Interviewer: What is the target?

Designer: It is an HPt domain-containing protein from Cyanophyceae, the cyanobacteria. The site is a mostly helical surface with a short loop, and it mixes acidic, polar and hydrophobic side chains. Every structure here, like every gain, loss or lack of change, is a computational estimate and not a measurement.

Interviewer: The target sequence is: MNQQPDSPVNLEQLNQISEGDIEFEIEVLQVYVEDVSQRIETIRDAVIRNDWSKIMGEAHHLKGSSANVGALQIQTLAGQLEKLDQGQDQERAIELINDMFGKIQAVELFIHEKLATLSVQKKI

The starting design, a minibinder of 67 residues, is: GREETLAELRRQLRDPDIYHKGPHLLFVVARRMGAPEETNKEIIDGLLFTTPDSEAVLLEIFNRVTQ

Structure prediction before any mutation:
């Protein structure tokens, strides 16, 4: 029996809100990837400027949006970022957003695979 | 047509299960009404990633679809 325990997205959670509509799932994940990618760069700039109010606000948003789509790994990283000691954890903040960037790339690959599946189904 | 679809959406908005099924219902309705792809992204962003007034989002979508 084939399991995907390290899936970047909780497929059961996503399927519950989509009722198996693959086009909807892809659209949700594409919007999510765009949002996360933009916010990661916003945080990177905020770390350089030592703007911890901005870092915390963005981390809070990432935590919530990740929970909504079932991106549990990114949700965890965003929660860790939200809990950093302000002004003293600049290096840790960069480590967390770099890790998030790696996780969002995994979501992008997952989207690509779903798009390929959808393309095959439409040809049949 | 349009008036029946709006009535159905308003009925569904009152369902306590809206944040589980509502985003998909809105996406399907917008697609059926011929909404531009940008509208679908706004539905998803507004309902999954912010805390919008769901009825206001629905009305905005229907206005765009009927233009």
């Amino acid at each position: 029996m084939n399991q995907q325990p390290d899936s970047p997205v909780n497929l059961e959670q996503l399927n519950q809100i989509s009722e198996g509509d693959i086009e909807f799932e892809i659209e949700v994940l594409q919007v999510y990837v765009e949002d996360v990618s933009q916010r990661i760069e916003t945080i990177r700039d905020a770390v350089i400027r030592n703007d911890w109010s901005k870092i915390m606000g963005e981390a809070h948003h990432l935590k919530g949006s990740s929970a909504n789509v079932g991106a549990l790994q990114i949700q965890t990283l965003a929660g860790q970022l939200e809990k950093l000691d302000q002004g003293q954890d600049q290096e840790r903040a960069i480590e967390l957003i770099n890790d998030m960037f790696g996780k969002i790339q995994a979501v992008e690959l997952f989207i690509h695979e779903k798009l390929a599946t959808l393309s095959v189904q439409k040809k049949i | 047509g349009r008036e029946e679809t709006l009535a159905e959406l308003r009925r569904q908005l009152r369902d306590p299960d809206i944040y589980h099924k509502g985003p998909h219902l809105l996406f399907v309705v917008a697609r059926r009404m011929g909404a531009p792809e940008e509208t679908n992204k706004e539905i998803i962003d507004g309902l999954l990633f912010t805390t919008p007034d769901s009825e206001a989002v629905l009305l905005e979508i229907f206005n765009r679809v009927t233009q």

What does F27→K, in the binder's second helix, do?

Designer: It gives a predicted loss against the start. Neither design settles into a reliable position on the target, so contacts cannot explain the difference. The start remains the incumbent, meaning the best design so far, on which each new replacement is made.

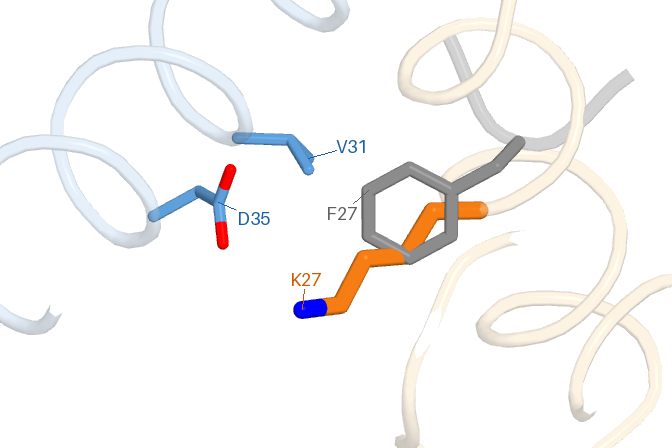
Binder F27→K near target V31 and D35, with the old binder laid onto the new pose, the old side chain gray, the new one orange and target residues blue. These views use one predicted model apiece and draw its polar contacts as dashes; the text counts only contacts that most of the models share.

Interviewer: And H24→L, in the same helix?

Designer: That is also predicted to diminish binding. Leucine swaps a polar ring for plain hydrocarbon, but the binder's placement is uncertain with either residue, so no particular contact can be blamed. H24 stays.

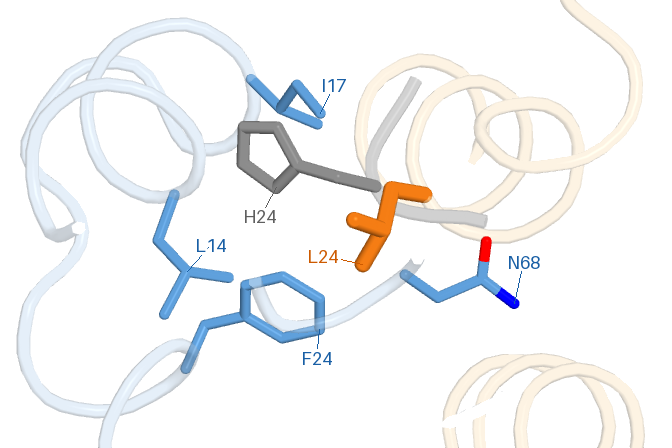
Binder H24→L with target L14, I17, F24 and N68, the old binder laid onto the new pose.

Interviewer: What about N40→R, in the binder's third helix?

Designer: It brings a large predicted gain, and this design becomes the incumbent. Where there was no dependable pose, the binder now has a defined one, with its R40 forming a salt bridge to target E27. A long, positive side chain suits that acidic neighbor, though this comparison cannot separate the value of adding arginine from that of removing asparagine.

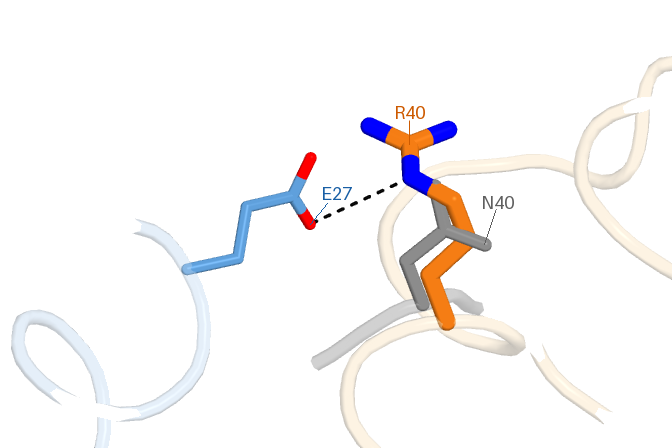
Binder N40→R beside target E27.

Interviewer: With R40 carried forward, how does I44→D fare, one turn along?

Designer: The predicted loss is large. Binder I44 rests against target E27, V28 and V31, and with aspartate there the binder has no reliable placement. A short, charged side chain probably cannot cover the valines, and it would bring negative charge toward E27.

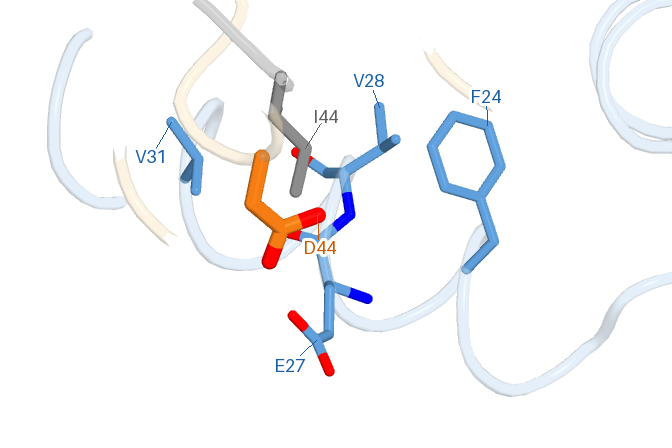
Binder I44→D with target F24, E27, V28 and V31, the variant laid onto the earlier design's pose.

Interviewer: And the opposite charge, I44→R?

Designer: Again a large predicted loss, and again the defined pose disappears. Arginine could in principle pair with target E27, but it seems a poor substitute for isoleucine against V28 and V31. I infer that a compact hydrophobic fit matters more here than charge. I44 stays.

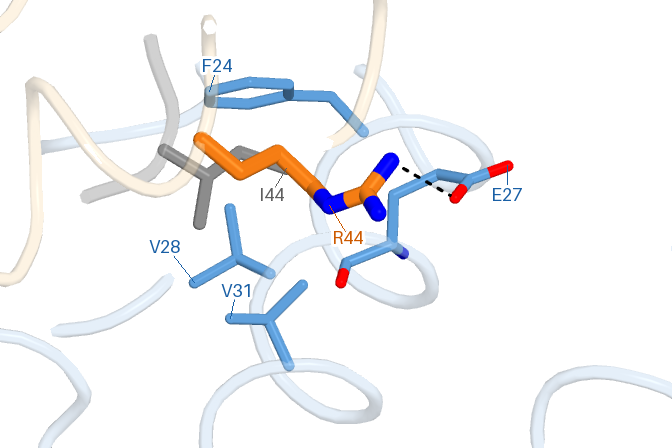
Binder I44→R among target F24, E27, V28 and V31.

Interviewer: Back at binder position 40, what happens with R40→V?

Designer: Predicted binding is essentially unchanged, so the incumbent keeps R40. Valine gives up the salt bridge and makes no lasting contact with the target, while binder R31 trades its bridge to target D21 for one to E27. The R40 bridge is therefore dispensable. Perhaps R31 compensates, or perhaps much of the earlier gain comes from removing asparagine, which tends to be unfavorable within helices.

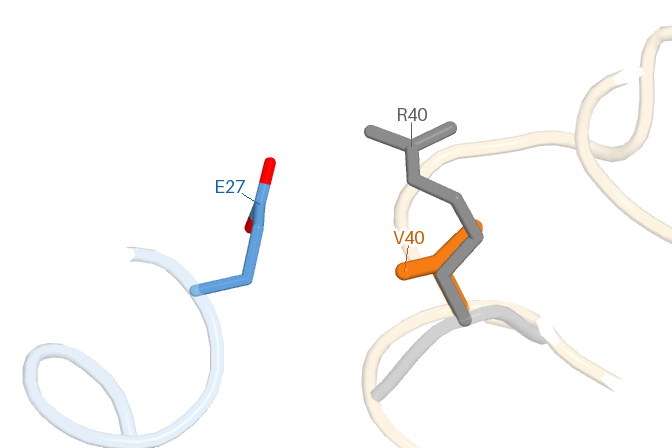
Binder R40→V beside target E27.

Interviewer: What does F27→W do in the second helix?

Designer: It comes out about level in the predictions. Binder F27 lies against target F24 and E27. Tryptophan keeps those contacts, reaches E23 and hydrogen-bonds to E27. However, binder R31 loses its salt bridge to target D21, and binder K41 its contact with V31. These changes may cancel out, and F27 is retained.

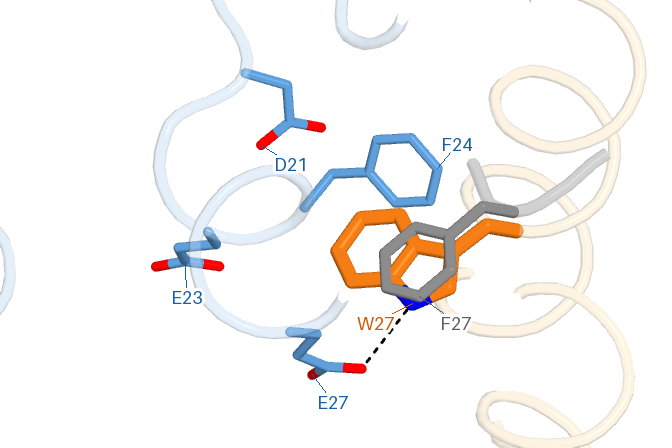
Binder F27→W with target D21, E23, F24 and E27.

Interviewer: How about H24→R?

Designer: It is predicted to diminish binding sharply. Binder H24 nestles against target S18, D21 and F24, hydrogen-bonding to D21 and the backbone of S18. Arginine still touches S18 and F24 and forms a salt bridge with E19, but those hydrogen bonds are gone. Elsewhere, binder R31 gains contact with target E23, while binder L47 leaves V28. The new bridge apparently cannot replace histidine's close polar fit.

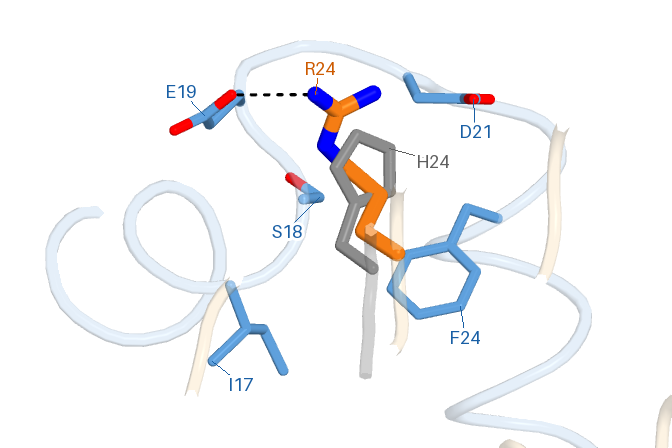
Binder H24→R with target I17, S18, E19, D21 and F24.

Interviewer: In the loop after the binder's third helix, what comes of F49→Q?

Designer: A large predicted loss. The phenylalanine ring sits against target D35, H61 and S65, whereas the glutamine offers only a backbone hydrogen bond to N68. Binder K21 gains a salt bridge to target E19, and binder T50 meets G64, but these seem too little to make up for the ring's broad surface.

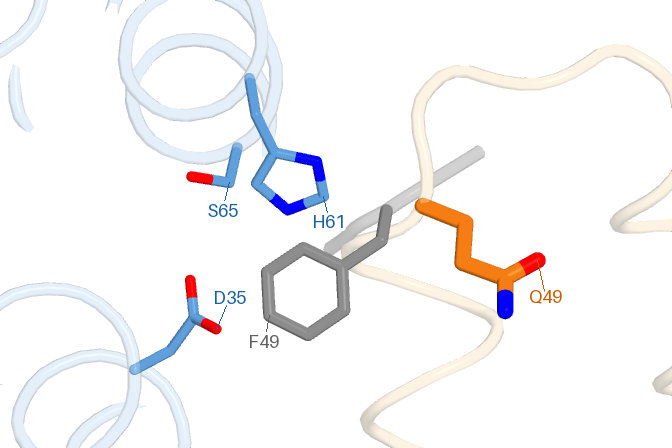
Binder F49→Q with target D35, H61 and S65.

Interviewer: And F49→H?

Designer: Predicted binding falls steeply here too. Histidine only grazes target D35, R39 and N68, and binder L48 loses contact with V69. New salt bridges, from binder K21 to target E19 and binder K41 to target E34, do not offset this. Together, the replacements at 49 suggest that this spot favors a large nonpolar ring, so F49 stays.

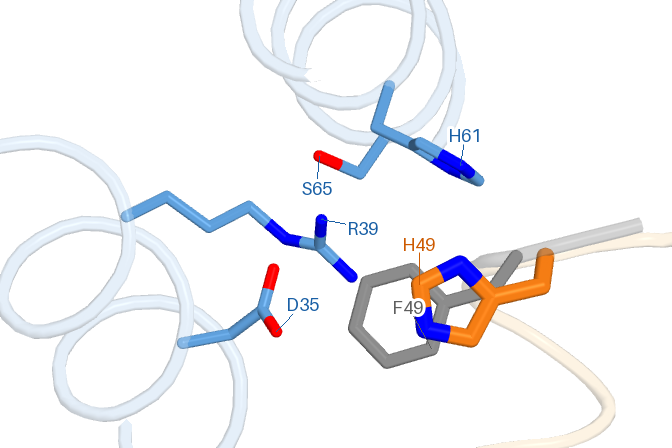
Binder F49→H with target D35, R39, H61 and S65.

Interviewer: What does L47→I do, in the third helix?

Designer: It yields a predicted loss. Binder L47 touches target I17, F24 and V28. Isoleucine reaches only F24 of these, though the backbone hydrogen bond to N68 survives. Binder L48 also loses target V69, and binder R31 its bridge to E23. The side chains are isomers, so shape is the likely cause: isoleucine branches nearer the backbone and fills the space differently.

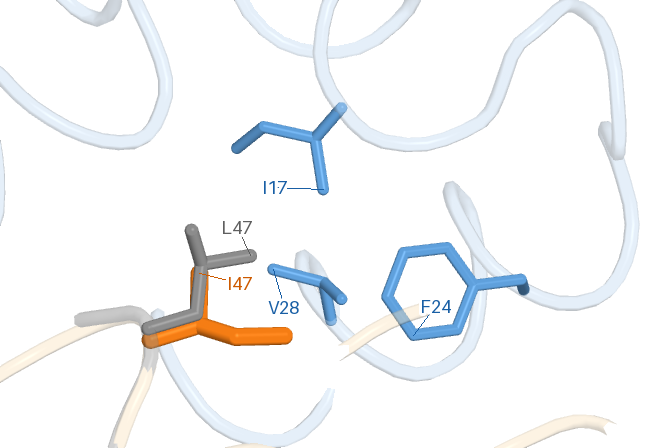
Binder L47→I with target I17, F24 and V28.

Interviewer: And V28→R, in the binder's second helix?

Designer: This is predicted to boost binding, and R28 joins R40 in the incumbent. The valine just brushes target D21, while arginine lightly touches both E19 and D21. Binder H24 also gains contact with E19, including a hydrogen bond. Positive charge beside this acidic loop plausibly helps, although the direct contact is slight in this design.

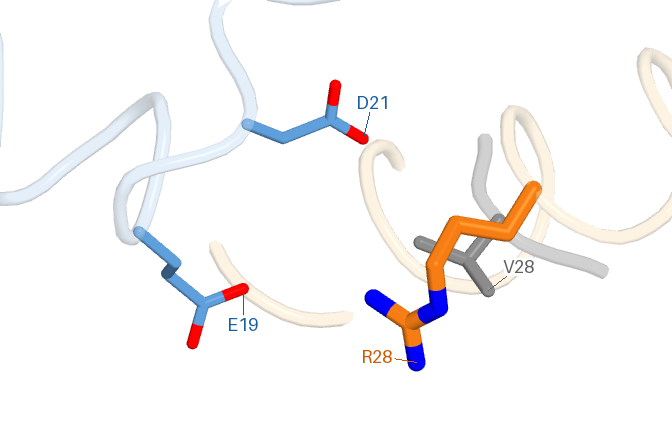
Binder V28→R near target E19 and D21.

Interviewer: How does P23→V fare, earlier in that helix?

Designer: It gives a predicted gain, so V23 is carried forward too. Proline and valine both merely skim target F24, and the only added contact is between binder K21 and target E19, so the contacts explain little. Valine restores the backbone amide hydrogen that proline lacks, which may help the helix hold its neighbors in place.

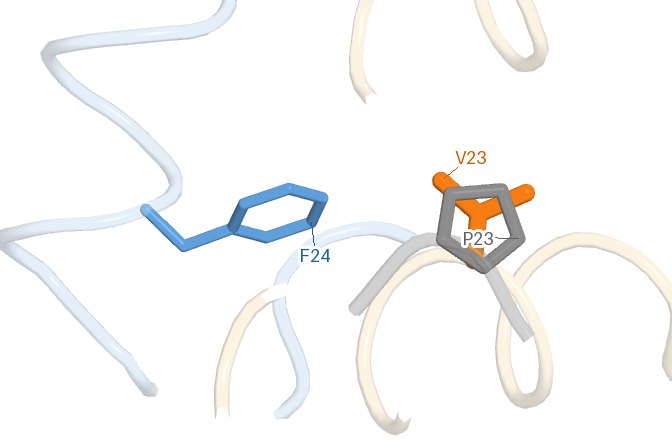
Binder P23→V near target F24.

Interviewer: What about T39→E, in the third helix?

Designer: The predicted effect is neutral. Neither threonine nor glutamate keeps in touch with the target, which probably explains why an extra negative charge is tolerated. The incumbent retains T39.

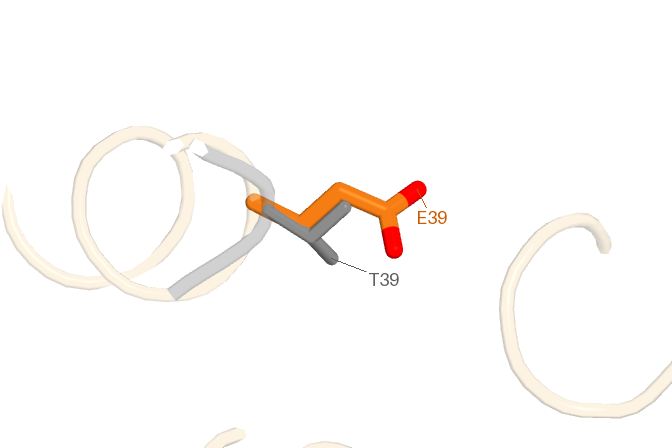
Binder T39→E, with no target residue close enough to be drawn.

Interviewer: And I44→E?

Designer: That is a predicted loss. Glutamate still lies against target E27, V28 and V31, as isoleucine does, but it puts a negative charge close to E27, and binder L47 loses target I17. Repulsion is a likely contributor. The drop is milder than with aspartate or arginine, but the incumbent has changed since then, so the difference may not be due to the side chain alone.

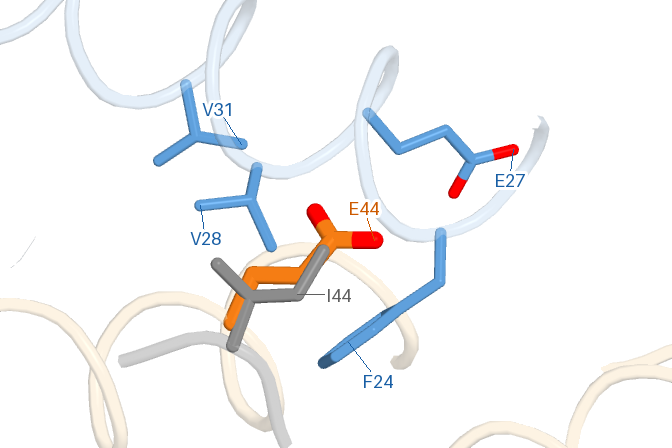
Binder I44→E among target F24, E27, V28 and V31.

Interviewer: What happens with K41→L, in the same helix?

Designer: It is predicted to diminish binding. In the incumbent, binder K41 leans on target V31 and forms a salt bridge with E34. Leucine cannot make that bridge and hardly reaches V31. Lysine seems suited to this boundary, with a hydrocarbon stem for the valine and a charged tip for the glutamate.

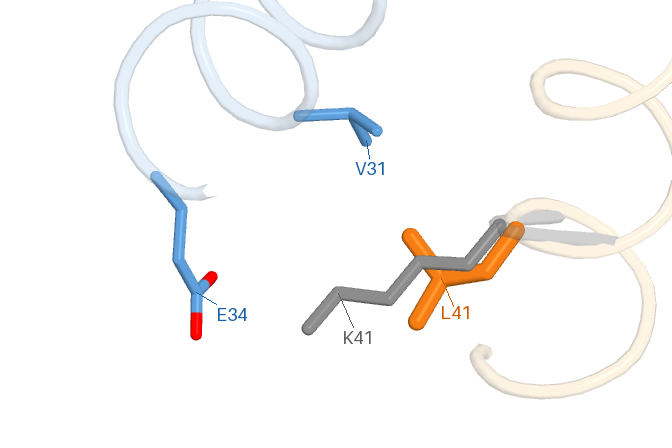
Binder K41→L with target V31 and E34.

Interviewer: What does F27→K do on the present incumbent?

Designer: The result is a large predicted loss. Lysine keeps contact with target F24 and forms a salt bridge to D21, but gives up the ring's contact with E27. Binder H24 gains contact with target S18 yet loses its hydrogen bond to D21, binder R31 loses its bridge to E23, and binder K21 leaves E19. The ring may both cover the target and keep the surrounding polar contacts aligned.

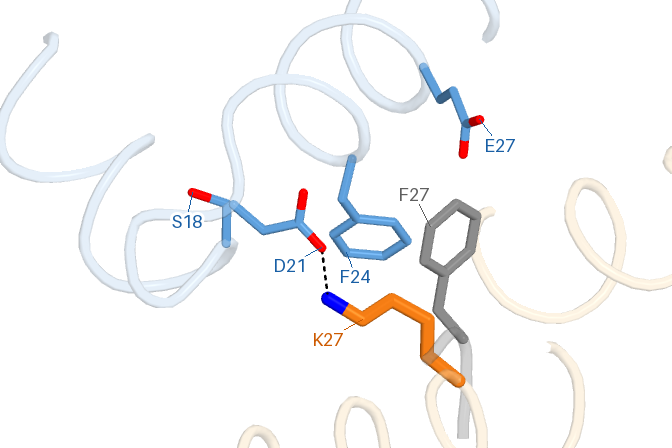
Binder F27→K with target S18, D21, F24 and E27.

Interviewer: Which design is best overall?

Designer: The one combining N40→R, V28→R and P23→V. It shows a large predicted gain over the start and has a well-defined modelled interface, in which binder R28 forms a salt bridge with target E19.

Its sequence is: GREETLAELRRQLRDPDIYHKGVHLLFRVARRMGAPEETRKEIIDGLLFTTPDSEAVLLEIFNRVTQ

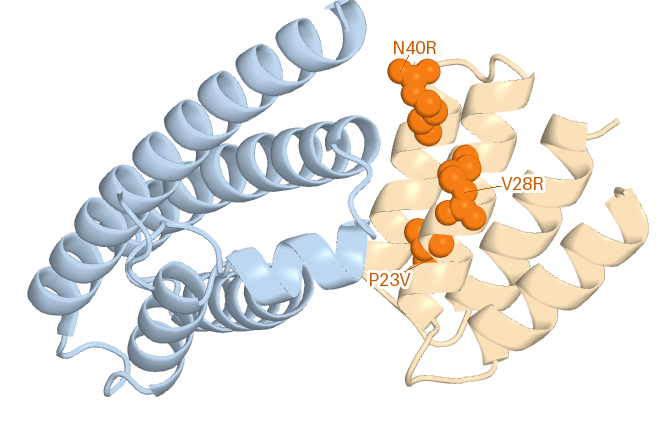
The whole final complex, with the target pale blue, the binder pale orange and the side chains that differ from the start as orange spheres.

Interviewer: So what does this target want from a binder?

Designer: The predictions favor a closely fitted hydrophobic center. Binder I44 covers target V28 and V31, and binder L47 spans I17, F24 and V28. Binder L48, which no design varies, touches target V28, V31, Y32 and V69. Binder position 49 does best with phenylalanine against target D35, H61 and S65, and position 27 favors an aromatic ring against target F24, either phenylalanine or tryptophan.

Around that center, they favor partners for the target's acids: binder H24 hydrogen-bonding to E19 and D21, R28 pairing with E19, R31 with D21 and E23, and K41 with E34. On the binder, arginine or valine is preferred to asparagine at 40, and valine to proline at 23.

They disfavor either charge at binder position 44, glutamine or histidine at 49, isoleucine at 47, leucine at 41 or 24, arginine at 24 and lysine at 27. Even on this acidic surface, a new salt bridge is not expected to repay the loss of a well-fitted ring.